The target is the CarD-like/TRCF RNAP-interacting domain-containing protein from Bacillota.

Target sequence: MNKPSKSKEEKKDAPQFPTYKGKPLVRCGDVIYYGSMRDKYVIKLEIKSKKRVLDMDVADKVTIQLMYTDPDIRSRKQIVKSSIKDGLYLAMDIADAWLERALAE

Starting nanobody, numbered sequentially along the chain: QVQLQESGGGLVQAGGSLRLSCAAAGRTSSIYTYGWFRQAPGKEREFVGTMSTDALFLYYADSVKGRFIISRDNAKNTVYLQMNSLKPEDTAVYYCAASRSVGRDASYYKYWGQGTQVTVSS

Predicted starting complex, target first:
């Protein structure tokens, strides 16, 4: 298995998404997708509430959903697992564990 | 291509407060996450807390939770660590770090400052 693309990508000044454990985080408003739509599963995180800390609004309740990526699956059947966590970092810990296990099967 | 400079360290009595600053310069558009770490003499570097520029990814180590607050100014190039209710155990060199990656471990952070000394006396 070759790793040829890193040297070529270093010469291009393309914008990159933030990452967690090497996988991209793509934000659309209060929704964050973690993983790739090319894989069988993806994680959808949704910020359900925020709390004020000083002059910042930080994530409070966050819904985690492990979802199939297949567009032929009906929308309400696409959710494999769901949970709610306090804060985005704890939600990411669970999300990563769910995604890695799902993709390994 | 990103430079970080901490300031605001010093000597403070136990129970006191101190605010550290971290000024970022250079290609700051590559930064998504700021982290604070500390290292006491003879100990391994310890995670203190992290905040993304949009404040969504915010996390504190248990040892400082409730006493330390990370914030940023409106110009987006300076991050603060407000340290309250300081204890002698908080004595350390404090480092600011930055990255595009989200993470609570030092290995996720590409850019590092030189550090600022905080000493808490009883």
């Amino acid at each position: 298995m070759n790793k040829p693309s890193k040297s070529k990508e270093e010469k291009k000044d393309a914008p990159q998404f933030p990452t967690y454990k090497g996988k991209p985080l793509v934000r659309c408003g209060d929704v964050i997708y973690y993983g790739s739509m090319r894989d069988k599963y993806v994680i959808k995180l949704e910020i359900k509430s925020k709390k004020r800390v000083l002059d910042m609004d930080v994530a409070d309740k966050v819904t985690i959903q492990l979802m199939y990526t297949d567009p032929d699956i009906r929308s309400r059947k696409q959710i494999v697992k769901s949970s709610i966590k306090d804060g985005l970092y704890l939600a990411m810990d669970i999300a990563d564990a769910w995604l890695e296990r799902a993709l390994a099967e | 291509q990103v430079q970080l400079q901490e300031s605001g360290g010093g000597l403070v009595q136990a129970g006191g407060s101190l605010r550290l600053s971290c000024a970022a310069a250079g290609r700051t558009s590559s930064i998504y996450t700021y982290g604070w770490f500390r290292q006491a003499p003879g100990k391994e570097r310890e995670f203190v807390g992290t905040m993304s520029t949009d404040a969504l990814f915010l996390y504190y180590a248990d040892s400082v939770k409730g006493r330390f607050i990370i914030s940023r100014d409106n110009a987006k190039n300076t991050v603060y660590l407000q340290m309250n209710s300081l204890k002698p155990e908080d004595t350390a060199v404090y480092y600011c770090a930055a990255s595009r990656s989200v993470g609570r471990d030092a290995s996720y952070y590409k850019y590092w400052g030189q550090g600022t000394q905080v000493t808490v006396s009883s």

All structures and binding outcomes here are predictions from modelled interfaces, not measurements.

## Mutant 1: G103Y+Y108Q

G103Y+Y108Q, both in CDR3, is computed to be highly unfavorable. In the starting nanobody, Gly103 makes a backbone hydrogen bond to target Tyr89, and Tyr108 rests against target Lys21. The mutant has no reliable docked structure. A ring in place of glycine may crowd the loop, but the two swaps cannot be separated.

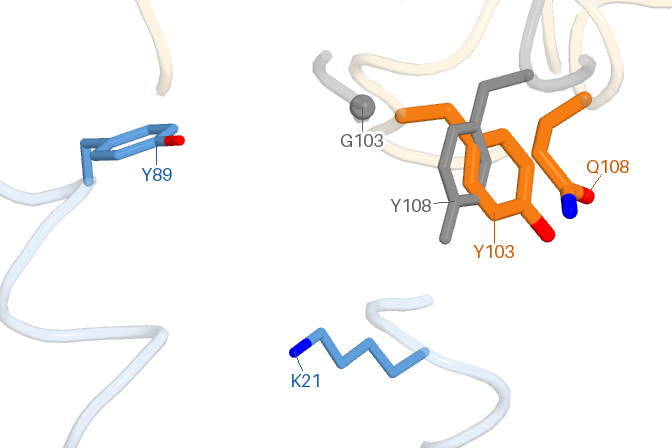
G103Y+Y108Q with target Lys21 and Tyr89, showing old side chains in gray, new ones in orange and target residues in blue. Dashes in these pictures mark polar contacts in a single prediction; only those that persist from model to model count as bonds in the text.

## Mutant 2: T50M+R104N

With T50M+R104N, predicted affinity is much lower. Thr50 in CDR2 and Arg104 in CDR3 both lie against target Tyr89, and Arg104 also forms a salt bridge with target Asp93. The model cannot place the mutant with confidence. Short, neutral asparagine cannot supply that charge pairing, although the larger methionine may also contribute.

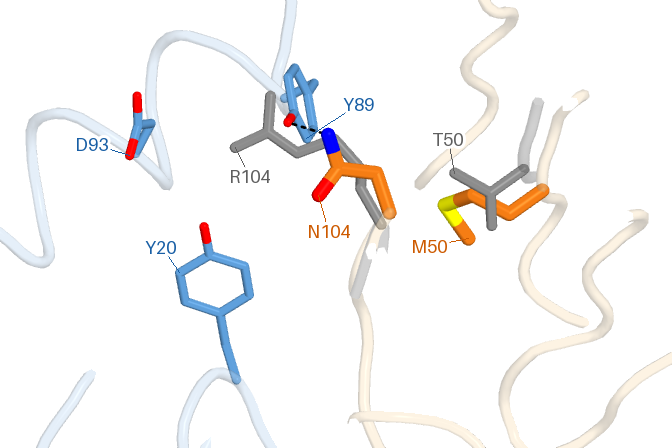
T50M+R104N with target Tyr20, Tyr89 and Asp93.

## Mutant 3: V102F

V102F alone is far inferior by the score. The binder's Val102 sits among target Tyr20, Leu25 and Tyr89, and its backbone hydrogen-bonds to that of target Thr19. Phenylalanine keeps the hydrophobic character, yet no dependable pose emerges, so the contacts leave this result unexplained.

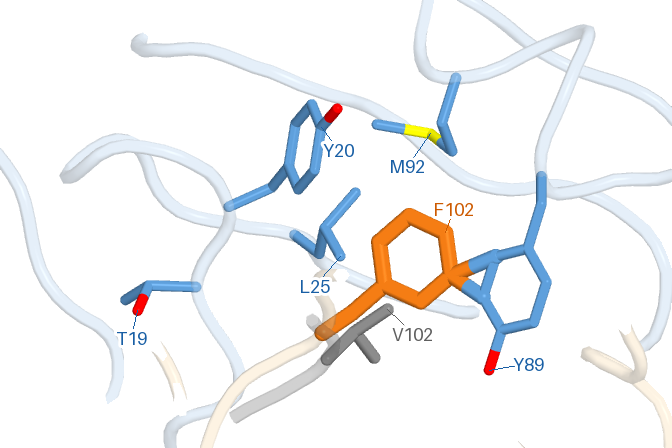
V102F with target Thr19, Tyr20, Leu25, Tyr89 and Met92.

## Mutant 4: V102I+R104P

For V102I+R104P, the predicted effect is strongly negative, and the binding geometry is uncertain. Isoleucine adds only one carbon at binder position 102. Proline is the more drastic change, since it removes the charge facing target Asp93 and constrains the CDR3 backbone, making it the likelier cause.

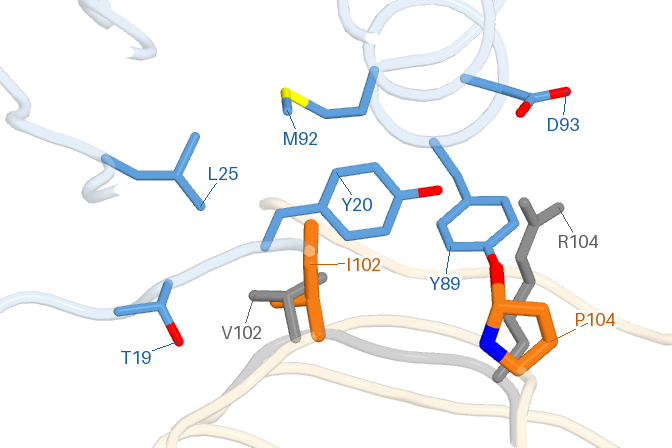
V102I+R104P with target Thr19, Tyr20, Leu25, Tyr89 and Asp93.

## Mutant 5: S101D

S101D is computed to be favorable and becomes the parent sequence. Ser101 in CDR3 makes a hydrogen bond to target Thr19. Aspartate retains that bond, adds one to the threonine's backbone and packs against the residue. Nearby, the binder's Arg104 gains a hydrogen bond to target Tyr20, while Arg100 loses contact with target Phe17. The carboxylate, with two accepting oxygens, probably anchors CDR3 more firmly to this target loop.

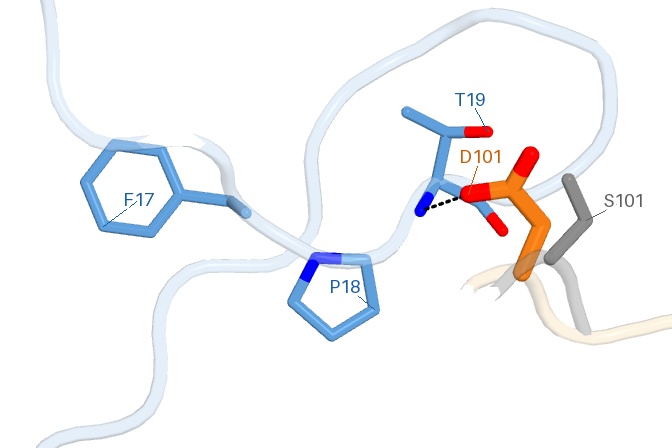
S101D with target Phe17, Pro18 and Thr19.

## Mutant 6: V102L+R104P

V102L+R104P is much less likely to bind, by the model, which finds no convincing pose. Leucine preserves a nonpolar side chain at binder position 102, but proline can reproduce neither Arg104's salt bridge to target Asp93 nor its new bond to target Tyr20. Proline is again the suspect, though it is not tested alone.

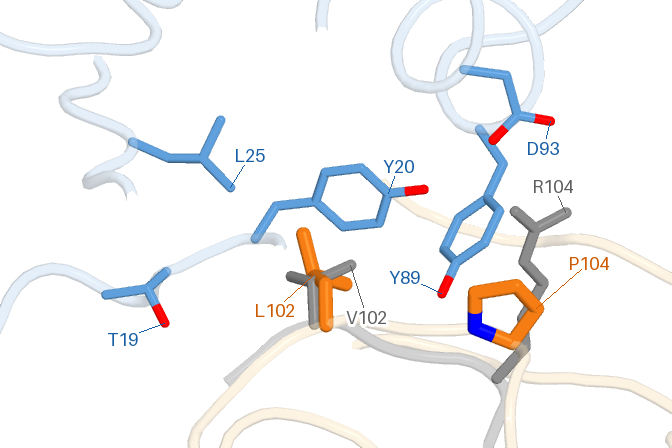
V102L+R104P with target Thr19, Tyr20, Leu25, Tyr89 and Asp93.

## Mutant 7: L56Y+D101Y

Predicted affinity falls sharply with L56Y+D101Y. In the parent sequence, Leu56 of CDR2 lies against target Arg27 and Ile47, while Asp101 holds target Thr19. The mutant's placement is unreliable. Either tyrosine could be too bulky for its site, and the second also removes the carboxylate.

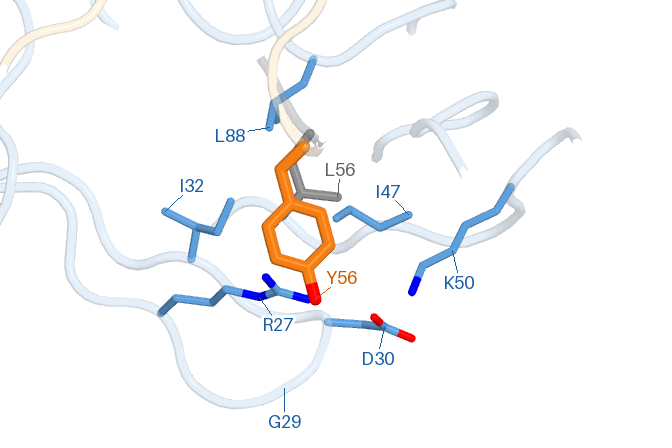
L56Y laid onto the parent sequence's pose, with target Arg27, Ile32, Ile47, Lys50 and Leu88.

## Mutant 8: L56Y+R104V

L56Y+R104V also scores as far inferior, with no trustworthy complex. Valine at binder position 104 offers no polar group to target Tyr20 or Asp93. That loss could suffice, so the result says little about tyrosine at binder position 56.

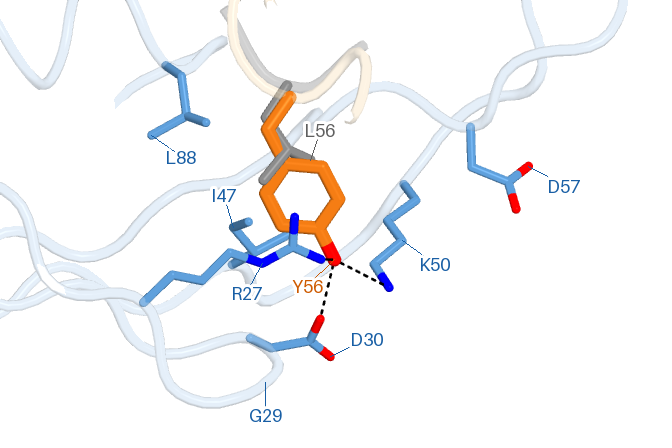
L56Y with target Arg27, Asp30, Ile47, Lys50 and Leu88.

## Mutant 9: D101L+V102I

D101L+V102I has a large negative predicted effect. Leu101 only grazes target Thr19, losing the hydrogen bonds made by aspartate. Ile102 keeps the backbone bond to Thr19 and packs against target Pro18, Tyr20 and Tyr89, but no longer Leu25. The binder's Phe57 also parts from target Ile32, and Arg100 from target Gln16. Loss of the polar anchor at position 101 is a plausible main cause.

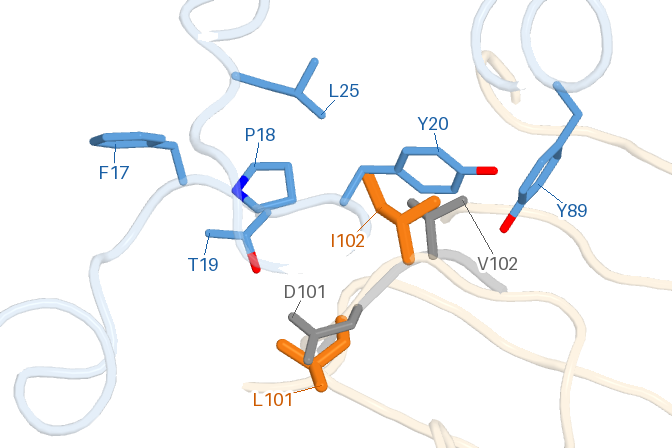
D101L+V102I with target Pro18, Thr19, Tyr20, Leu25 and Tyr89.

## Mutant 10: A55G+R104T

The model rates A55G+R104T as much less likely to bind and leaves its pose unresolved. Glycine removes the methyl group that Ala55 in CDR2 sets against target Met56. Threonine at binder position 104 is polar but uncharged, and probably too short to bridge target Tyr20 and Asp93.

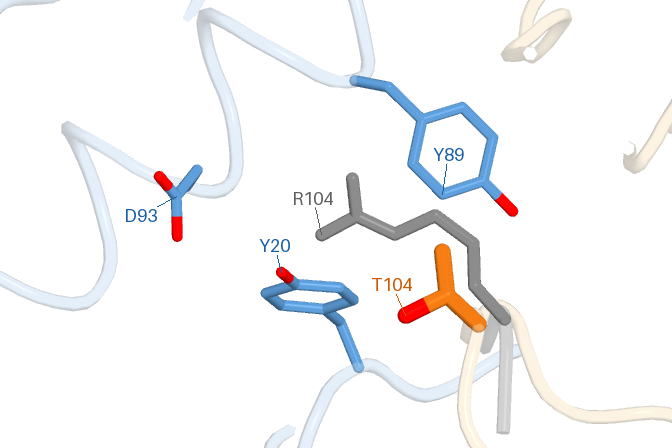
R104T with target Tyr20, Tyr89 and Asp93.

## Mutant 11: L58V+V102F

Predicted affinity is higher with L58V+V102F, and both swaps enter the parent sequence. The binder's Val58, like the leucine before it, touches the target's Val58. Phe102 keeps valine's contacts with target Thr19, Tyr20, Leu25 and Tyr89 and extends to Pro18, a cluster well suited to an aromatic ring. The binder's Leu56 gains packing against target Lys50 and a backbone bond with target Ala59, while Arg100 lets go of target Gln16.

V102F alone was computed to be highly unfavorable in mutant 3. Its effect therefore seems to depend on context, which could mean Asp101, the shorter side chain at binder position 58, or both.

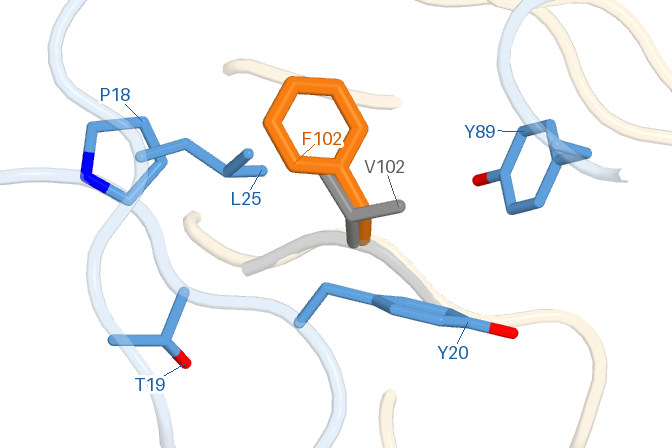
V102F with target Pro18, Thr19, Tyr20, Leu25 and Tyr89.

## Mutant 12: D101T+R104S

D101T+R104S is computed to be very unfavorable, and no well-defined complex results. Both swaps trade a charged CDR3 side chain for a small hydroxyl-bearing one. These presumably cannot sustain the parent sequence's bonds to target Thr19, Tyr20 and Asp93.

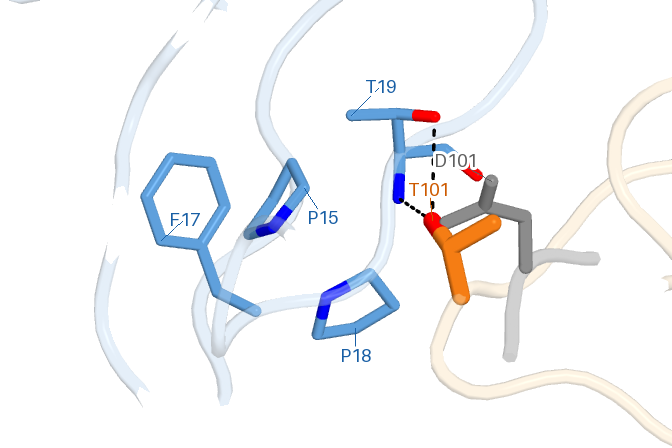
D101T with target Pro15, Phe17, Pro18 and Thr19.

## Mutant 13: M51S+Y108D

By the score, M51S+Y108D is greatly inferior, and its docking is doubtful. Met51 in CDR2 packs against target Met56, whereas the binder's Tyr108 now only brushes target Lys21. Losing the methionine's hydrophobic surface may matter more, although aspartate could also disturb CDR3 itself.

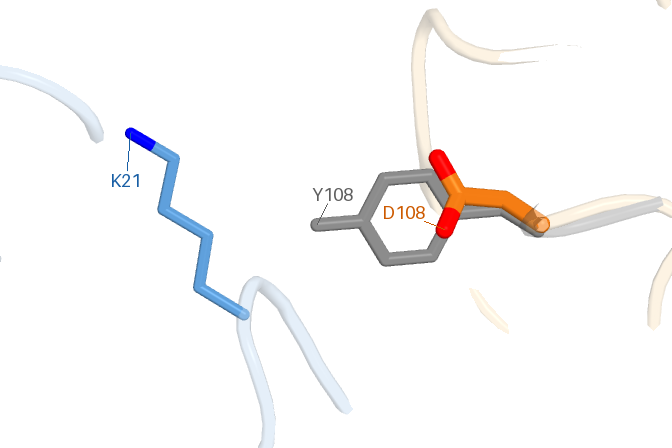
Y108D laid onto the parent sequence's pose, with target Lys21.

## Mutant 14: Y32F+A55S

The predicted effect of Y32F+A55S is positive, and the pair is carried into the parent sequence. Phe32 in CDR1 lies against target Pro18 as tyrosine did, so this contact does not need the hydroxyl. The binder's Ser55 keeps alanine's contact with target Met56 and adds a hydrogen bond to the backbone of target Asp57. That bond may explain the gain, but neither swap is tested separately.

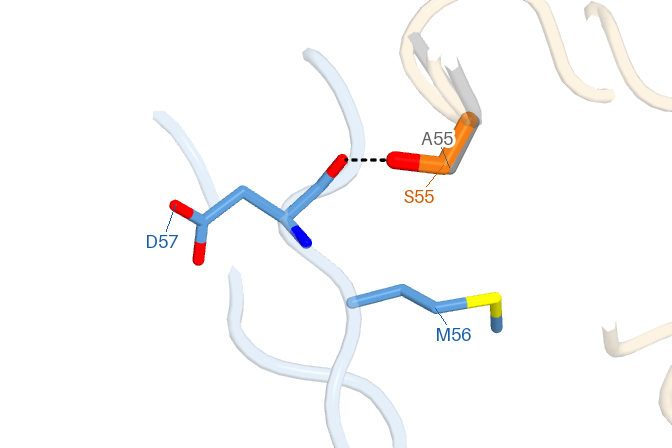
A55S with target Met56 and Asp57.

## Mutant 15: F57K+V58I

F57K+V58I gives much lower predicted affinity and no credible pose. Phe57 in CDR2 fills a hydrophobic patch formed by target Ile32, Leu88, Tyr89 and Met92. Burying a charged lysine there is probably costlier than adding one carbon to the binder's Val58, which faces the target's Val58.

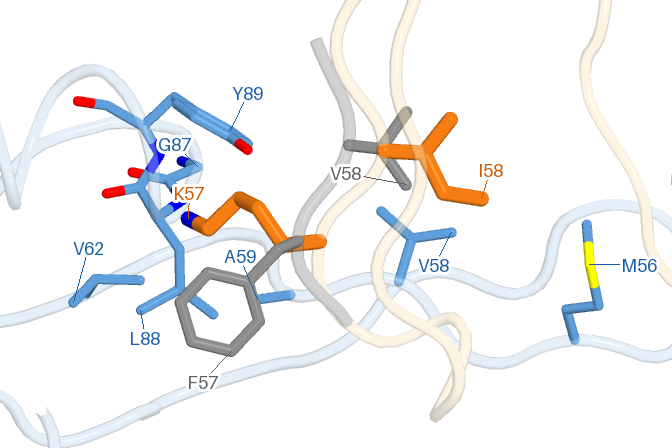
F57K+V58I laid onto the parent sequence's pose, with target Met56, Val58, Ala59, Leu88 and Tyr89.

## Mutant 16: R104K

R104K is far less likely to bind, by the model, and cannot be docked with any certainty. This single swap keeps the positive charge, so charge alone appears insufficient. Arginine's broad, flat guanidinium group may be what lets it reach target Tyr20 and Asp93 together while its side chain lies against target Tyr89.

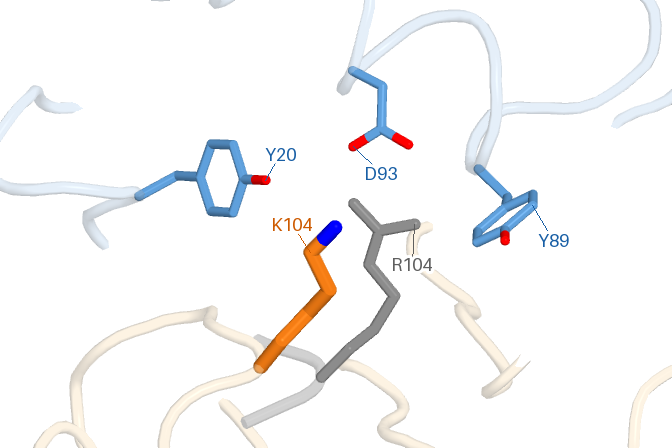
R104K with target Tyr20, Tyr89 and Asp93.

## The final design and the target's preferences

The best design is mutant 14, which carries Y32F+A55S+L58V+S101D+V102F. It is far superior to the starting nanobody by the score, and its interface is modelled with confidence.

Final sequence: QVQLQESGGGLVQAGGSLRLSCAAAGRTSSIFTYGWFRQAPGKEREFVGTMSTDSLFVYYADSVKGRFIISRDNAKNTVYLQMNSLKPEDTAVYYCAASRDFGRDASYYKYWGQGTQVTVSS

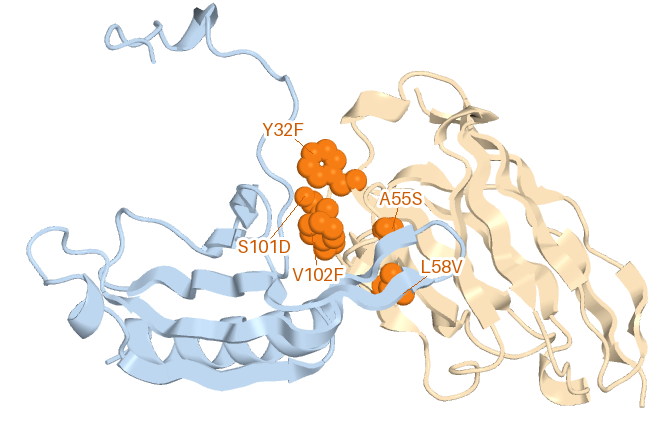
The whole final complex, with the target in pale blue, the binder in pale orange and side chains that differ from the start as orange spheres.

The predictions favor an interface carried by CDR2 and CDR3, which meet around target Tyr89. In CDR3, they favor aspartate at 101 to hydrogen-bond with target Thr19, and arginine at 104 to link target Tyr20 and Asp93. Phenylalanine at 102 suits the cluster of target Pro18, Tyr20, Leu25 and Tyr89, but is supported only alongside the binder's Asp101 and Val58. Gly103 is retained, with its backbone bond to target Tyr89.

In CDR2, the favored design sets Phe57 in the hydrophobic patch, Met51 against target Met56, Leu56 against target Ile47 and Lys50, and Asp54 opposite target Arg27. A small hydrogen-bonding side chain at 55 reaches the backbone of target Asp57, and a ring at CDR1 position 32 covers target Pro18.

The clearest change to avoid is replacing the binder's Arg104, even with lysine. On the weaker evidence of paired swaps, the predictions also disfavor losing the carboxylate at binder position 101, placing a charge at 57, shrinking 51, or adding bulk at 56 or 103.